Scientist: The target is a glutaredoxin domain-containing protein from Alphaproteobacteria, and the site spans helices and neighboring strands.

The target sequence is: MGVEIYTKDSCMFCKKAKEMFQENGIPYQEHDVSTVAKFKAMQDRITGAKTVPQIIIDGHLIGGFEVLDAHKEAIFAKLKKTRASG

The starting nanobody is: QVQLVESGGGLVQSGDSLRLSCTASGRISSFDFLGWYRQAPGKRRELVADINSDGMLYYADSVKGRFTISRDNTKDTVYLQMNSLKPEDTAVYYCNAVRLEPFQTYWGKGTQVTVSS

The predicted pose of the binder on its target:
């Protein structure tokens, strides 16, 4: 399990989210959902999703950019600690 | 598996007060962060107030001095006291709970707050 980010082309908050993970040295898998079919597939996995980015950590939905940004220090501290231990 | 249910929203006049409640189906003491977000039409959802497990508080600049977040662990309930309401506070308010181990996020369905001038 790891970090997954659902993104679209030309999405500013998607870019900001990816930059946060990159700056903290946390690898992530990017899922481009710029097509209708791919966006629908995201919605099938993430019930109620209407926007990008959507961020999943270790199989659990954290949410969009607003939750990531609100708790970024705690989230990244935990991710770094968990990866260092394992 | 945790459900969050908000209540206390409504239509009020500028200057009025409202108190929002969010009751959890599980122990709120198990979460690292408990908070309130709001989303106005056409805008992204934004953090309004947050309380962590150590009791440290956060407020958005736009609500400081007017809003107070609190919790009652015995009732598994989080509160948002909103004083001196302004039309700019009109939004759907969402309760949010975040656990970091394991990573888990829960949202309520939201409660509408409408402030008329």
């Amino acid at each position: 399990m790891g970090v997954e980010i659902y993104t679209k082309d030309s999405c500013m908050f998607c870019k900001k989210a990816k930059e946060m993970f990159q700056e903290n040295g946390i690898p992530y898998q990017e899922h481009d959902v710029s097509t209708v079919a791919k966006f629908k597939a995201m919605q099938d996995r993430i019930t109620g999703a209407k926007t990008v980015p959507q961020i999943i950590i270790d199989g659990h939905l954290i949410g969009g950019f607003e939750v990531l940004d609100a708790h970024k220090e705690a989230i990244f501290a935990k991710l770094k600690k968990t990866r260092a231990s394992g | 598996q945790v459900q969050l249910v908000e209540s206390g929203g409504g239509l009020v006049q500028s200057g009025d007060s409202l108190r929002l409640s969010c009751t959890a189906s599980g122990r709120i003491s198990s979460f690292d962060f408990l908070g309130w977000y709001r989303q106005a039409p056409g805008k992204r959802r934004e953090l309004v107030a947050d309380i962590n497990s150590d009791g440290m508080l956060y407020y958005a600049d736009s609500v400081k001095g007017r809003f107070t977040i609190s919790r009652d662990n015995t009732k598994d309930t989080v509160y948002l006291q909103m004083n001196s309401l302004k039309p700019e506070d009109t939004a759907v308010y969402y309760c949010n709970a975040v656990r970091l181990e394991p990573f888990q996020t829960y949202w309520g369905k939201g409660t509408q707050v409408t402030v008329s001038s």

How do they meet?

Colleague: The structures and binding effects are all predictions, not measurements, and may be mistaken. The binder's CDR3 sets Phe103 among the target's Ile57, Ile62, Ile75, Lys78 and Leu79, while Phe33 in CDR1 rests on target His71 and Ala74. From the framework, Tyr37 and Trp107 cover target Val67, and Arg45 forms a salt bridge with target Glu66.

Scientist: What does the first round, Phe33Lys + Phe103Gly + Thr105Asp, do to the binder?

Colleague: It is predicted to bind far worse than the start. No reliable pose emerges, so the new contacts are unknown. Both aromatic rings go, along with CDR3's Thr105, which hydrogen-bonds to the backbone of target Ile62. Stripping hydrophobic surface while adding charges plausibly hurts, but no single replacement can be blamed.

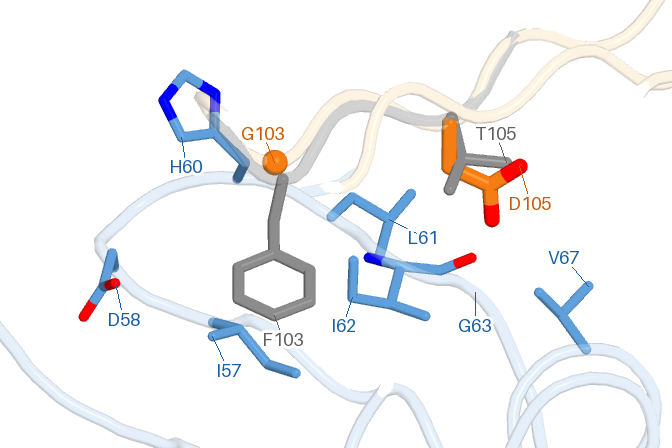
Phe103Gly + Thr105Asp is laid onto the earlier pose near target Ile57, His60 and Ile62, with old side chains gray, new ones orange and target residues blue. Here and below, any dashes link polar atoms that lie close in one sampled model; the description keeps to bonds found in a majority of the models.

Scientist: And Thr105Gly alone?

Colleague: The calculation strongly favors it, and it becomes the running best. Threonine's hydrogen bond and packing with target Ile62 give way to a backbone-to-backbone hydrogen bond with target Leu61. Binder Trp107 gains contact with target Glu66, while Phe103 loses its backbone bond to target His60. Dropping the side chain may let CDR3 lie closer along the target's strand.

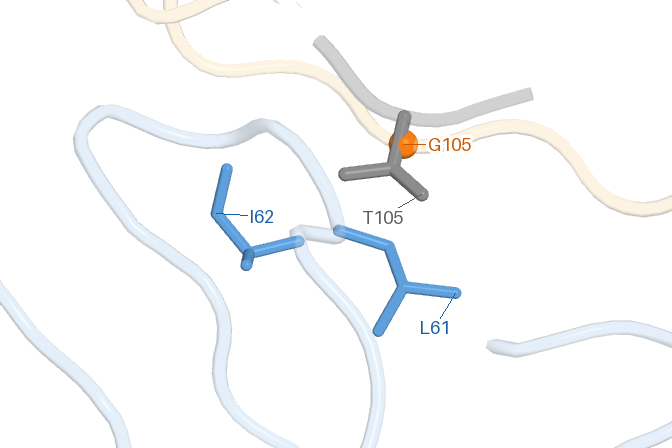
Thr105Gly is shown beside target Leu61 and Ile62.

Scientist: What about Asp50Gln, in CDR2?

Colleague: It is expected to reduce affinity sharply. Asp50 only grazes target His71, whereas glutamine hydrogen-bonds to it, but binder Trp107 loses its contact with target Glu66. The new bond apparently fails to repay what is lost with the short, acidic side chain.

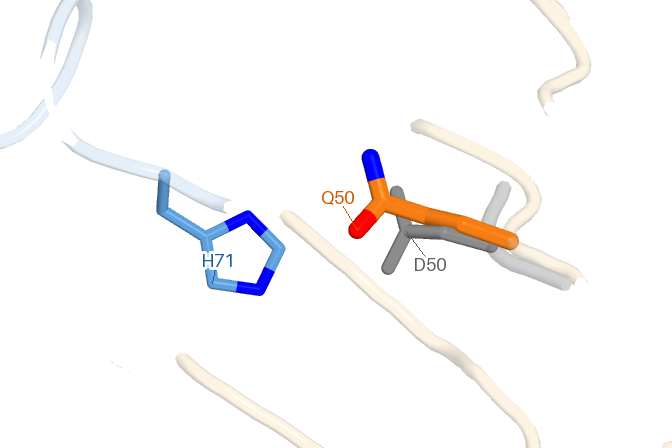
Asp50Gln is shown with target His71.

Scientist: How does Asp50Leu compare with the running best?

Colleague: It is computed to be very unfavorable. The binder cannot be placed with confidence, so contacts offer no explanation. Like glutamine, leucine removes a negative charge near target His71, which may matter more than aspartate's faint contact suggests.

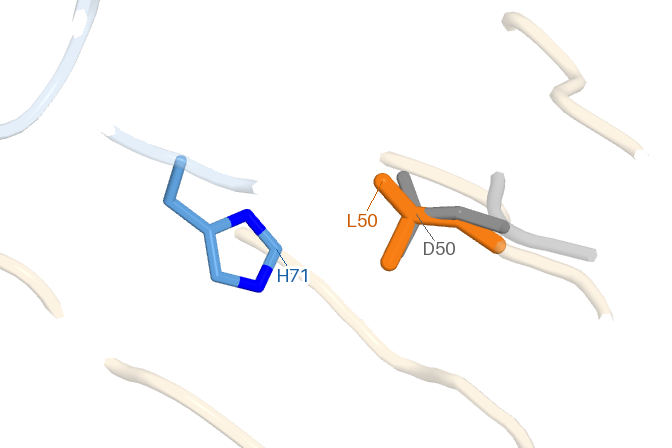
Asp50Leu appears next to target His71.

Scientist: What comes of Phe33Leu + Leu100Phe + Phe103Ile?

Colleague: That set is strongly disfavored by the calculation, and its pose is uncertain. In the running best, CDR3's Leu100 lies against target Ala74 and Ile75, beside the patches the two phenylalanines cover. All three positions stay hydrophobic, which suggests that shape matters as well as greasiness.

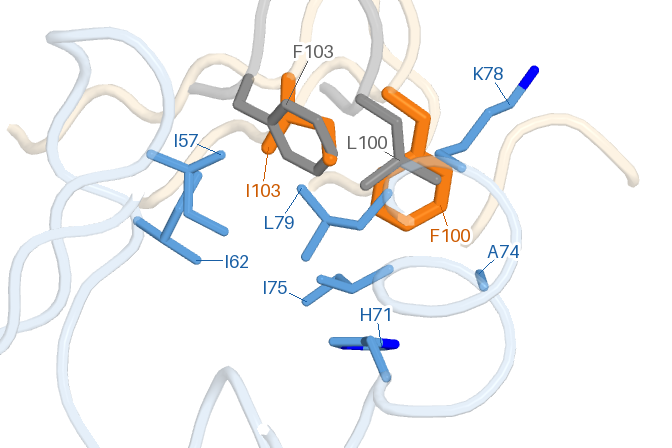
Leu100Phe + Phe103Ile is shown among target Ile57, Ala74, Ile75 and Lys78.

Scientist: And Phe33Asn by itself?

Colleague: It is expected to hurt a great deal. Phenylalanine lies across target His71 and Ala74, but asparagine reaches only His71. A small polar amide probably cannot cover this stretch of helix as a broad ring does.

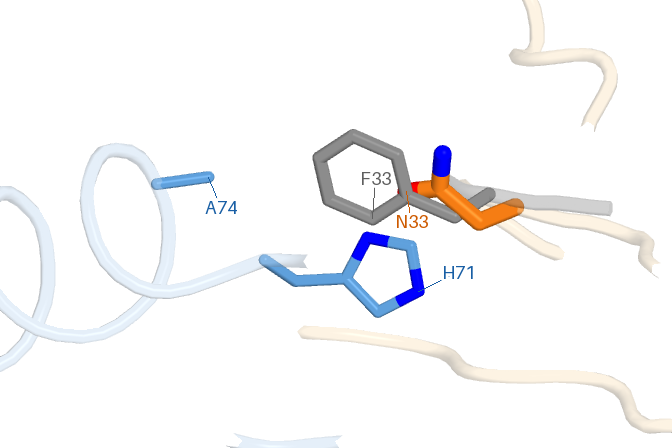
Phe33Asn is shown with target His71 and Ala74.

Scientist: What does Phe103Tyr do?

Colleague: The variant is predicted to bind much worse. Phe103 nestles among the target's isoleucines, Leu79 and Lys78, while the tyrosine version has no trustworthy pose. Only a hydroxyl is added, so I infer that this largely nonpolar pocket lacks either room or a hydrogen-bond partner for it.

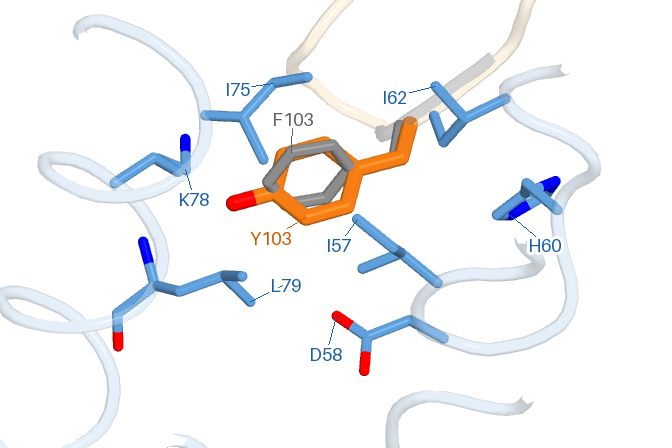
Phe103Tyr is shown amid target Ile57, Ile62, Ile75, Lys78 and Leu79.

Scientist: How about Asn96Leu, at the base of CDR3?

Colleague: Predicted binding is essentially unchanged, so Asn96 stays. Leucine packs against target Val67, which asparagine merely brushes, and binder Tyr37, Asp50 and Leu100 gain contacts. However, the binder loses Arg45's salt bridge, Gly105's backbone bond and Phe103's contact with target Ile62. The gains and losses seem to cancel.

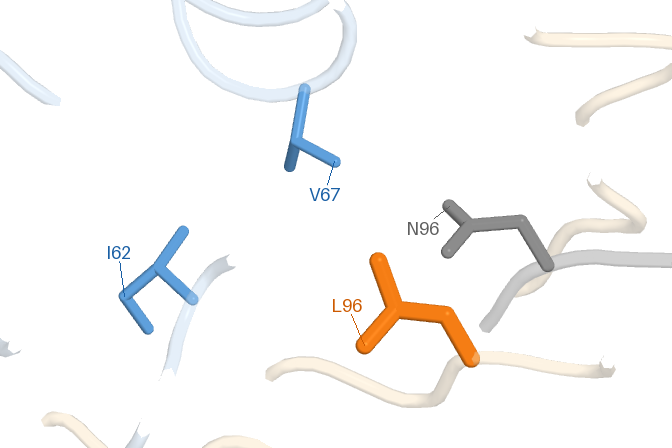
Asn96Leu appears beside target Ile62 and Val67.

Scientist: What happens with Asp50Pro?

Colleague: It is computed to be unfavorable. Proline, like aspartate, hardly reaches target His71, and binder Tyr37 even gains contact with target Val67, so the contacts don't explain the result. Losing the carboxylate is again a possible cause.

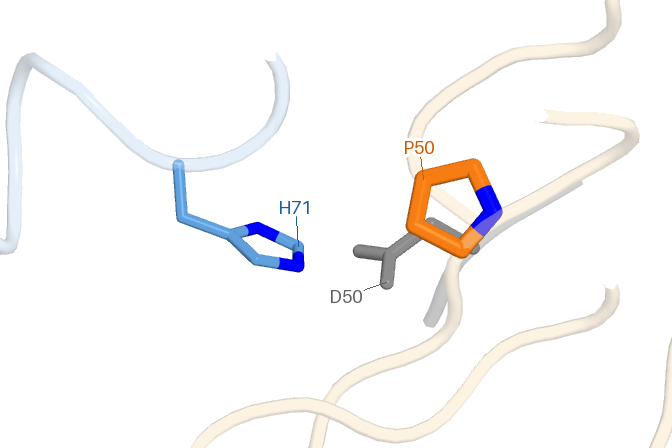
Asp50Pro is shown near target His71.

Scientist: And the round with Asp50Gln + Asn96Met + Gly105Phe?

Colleague: It is expected to reduce affinity greatly, and no dependable pose results. Asp50Gln is already disfavored alone, and a ring at binder position 105 might crowd the backbone pairing with target Leu61, but their shares cannot be separated from methionine's.

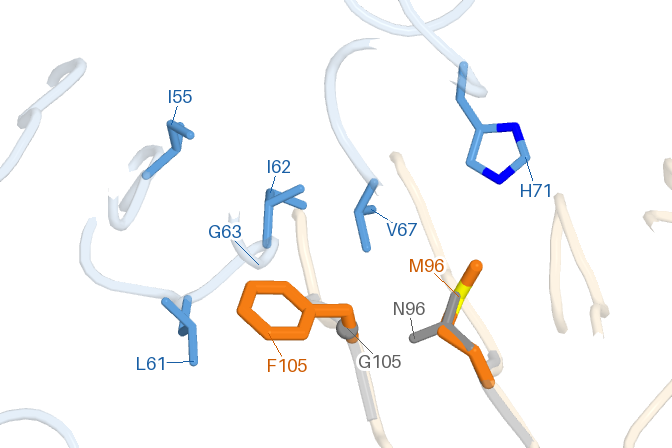
Asn96Met + Gly105Phe is laid onto the earlier pose near target Leu61, Ile62 and Val67.

Scientist: What about Phe33Leu + Leu100Phe + Phe103Tyr?

Colleague: The calculation heavily disfavors it. The binder sits differently: Leu33 meets target His60 instead of the helix, Phe100 lies on target Ile62 and His71, and Tyr103 touches only target Ala74 and Lys78. The ring's departure from the isoleucine-lined pocket may contribute to the loss.

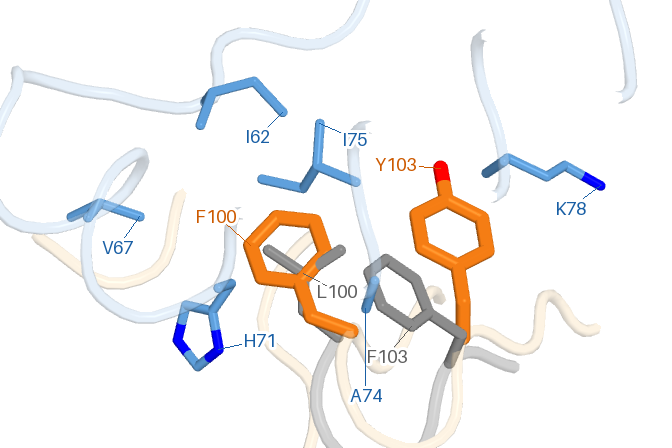
Leu100Phe + Phe103Tyr is shown near target Ile62, His71, Ala74 and Lys78, with the old binder laid onto the new pose.

Scientist: How does Asp32Asn + Tyr58Arg + Gln104Arg fare?

Colleague: It is expected to enhance affinity, and all three join Gly105 in the running best. In CDR2, Tyr58 has no lasting contact, whereas the long arginine donates a hydrogen bond to the backbone of target Ala70. In CDR3, Arg104 leans on target His60 as glutamine does, and CDR1's position 32 makes no steady contact either way. The new bond is a plausible cause, though it is not isolated.

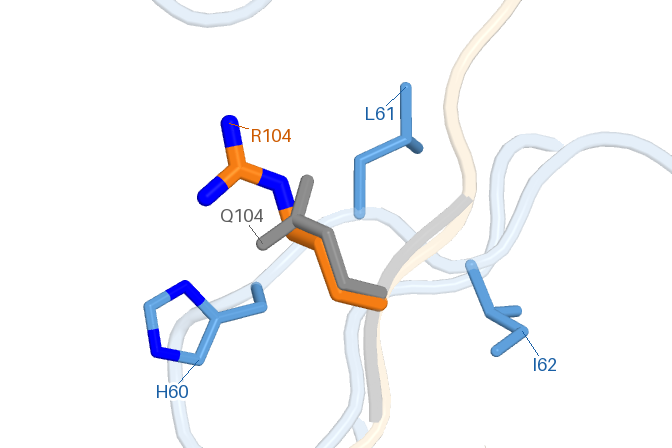
Gln104Arg is shown with target His60, Leu61 and Ile62.

Scientist: And Ser30Asp, in CDR1?

Colleague: It is computed to be neutral and is not kept. Neither side chain engages the target consistently, so the added charge probably just faces solvent.

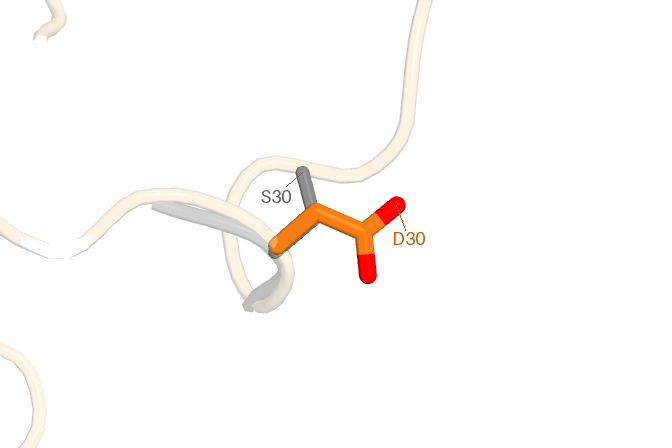
Ser30Asp is shown with no target residue close enough to draw.

Scientist: What does Pro102Ile do in CDR3?

Colleague: This design is predicted to bind better and becomes the running best. Proline has no stable contact, while isoleucine packs against target His60. Neighboring binder residues adjust: Leu100 gains packing with target Lys78 as Glu101 loses it, and Val98 and Phe103 come away from target Ile62. The benefit may come from covering the histidine ring, freeing the loop from proline's constraint, or both.

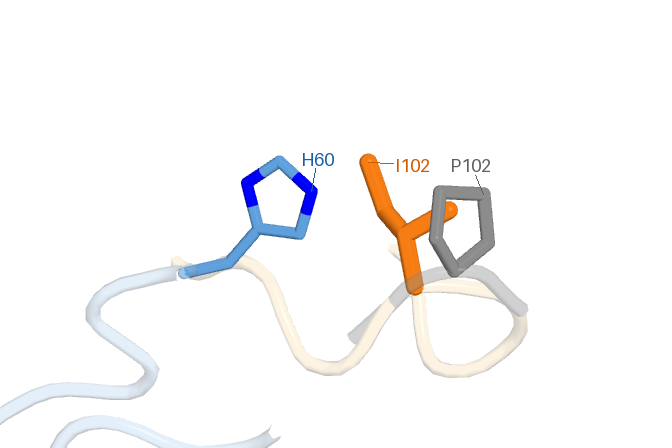
Pro102Ile appears beside target His60.

Scientist: What about Phe33Leu + Asn96Glu + Phe103Tyr?

Colleague: That combination is expected to hurt. The pose changes, with Leu33 leaving the helix for target His60 and Glu96 hydrogen-bonding to that same histidine. Tyr103 packs among target Ile57, Ala74, Ile75 and Lys78, with hydrogen bonds to Ile57, His60 and Lys78. These plentiful contacts don't explain the decline, though giving up the earlier arrangement might.

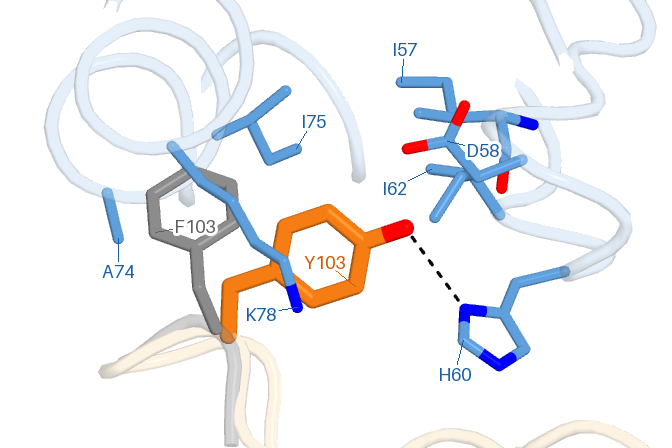
Phe103Tyr is shown near target Ile57, His60, Ile75 and Lys78, with the old binder laid onto the new pose.

Scientist: And Asn96Tyr?

Colleague: It is disfavored by the calculation. Where asparagine only skims target Val67, tyrosine packs against it and hydrogen-bonds to the backbone of target Ile62. Binder Tyr37 and Leu47 gain contacts, and Arg44 takes over Arg45's salt bridge, but Leu100 loses target Lys78 and Trp107 loses target Glu66. The bulky ring may win its contacts at its neighbors' expense.

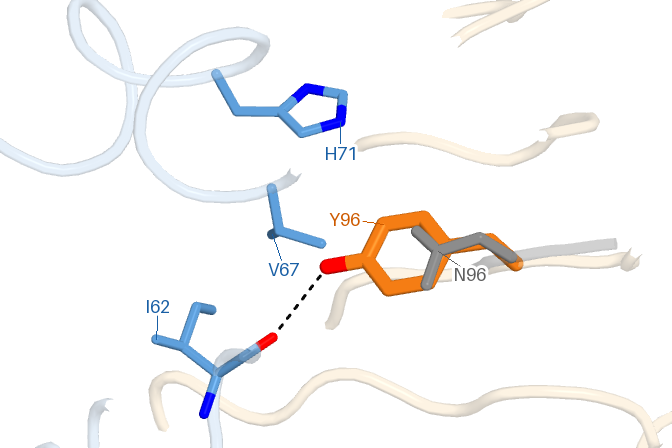
Asn96Tyr is shown with target Ile62, Val67 and His71.

Scientist: Which design comes out best overall?

Colleague: The one carrying Asp32Asn + Tyr58Arg + Pro102Ile + Gln104Arg + Thr105Gly. It is predicted to bind far better than the start, with a confidently modelled interface.

Its sequence is: QVQLVESGGGLVQSGDSLRLSCTASGRISSFNFLGWYRQAPGKRRELVADINSDGMLRYADSVKGRFTISRDNTKDTVYLQMNSLKPEDTAVYYCNAVRLEIFRGYWGKGTQVTVSS

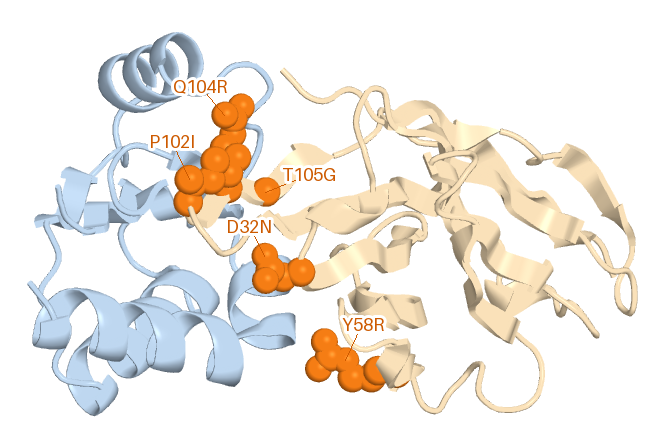
The whole final complex shows the target in pale blue and the binder in pale orange, with side chains that differ from the start as orange spheres.

Scientist: So what does this target want from a binder?

Colleague: The predictions favor phenylalanine at binder position 103, against target Ile57, Lys78 and Leu79, and another at 33, over target His71 and Ala74. Along the target's strand, they favor glycine at 105 for backbone pairing with Leu61, and hydrophobic isoleucine at 102 against His60. Binder Arg58, which finally hydrogen-bonds to both target Ala70 and His71, is favored as a set with Asn32 and Arg104. Framework Tyr37, Arg45 and Trp107 gather around target Glu66, though no replacement tests them.

The predictions argue against a hydroxyl on the ring at 103, a small polar residue at 33, tyrosine at 96, and exchanging Asp50 for glutamine, leucine or proline. An extra hydrogen bond is not enough to make a replacement favorable, especially when existing packing is lost along the way.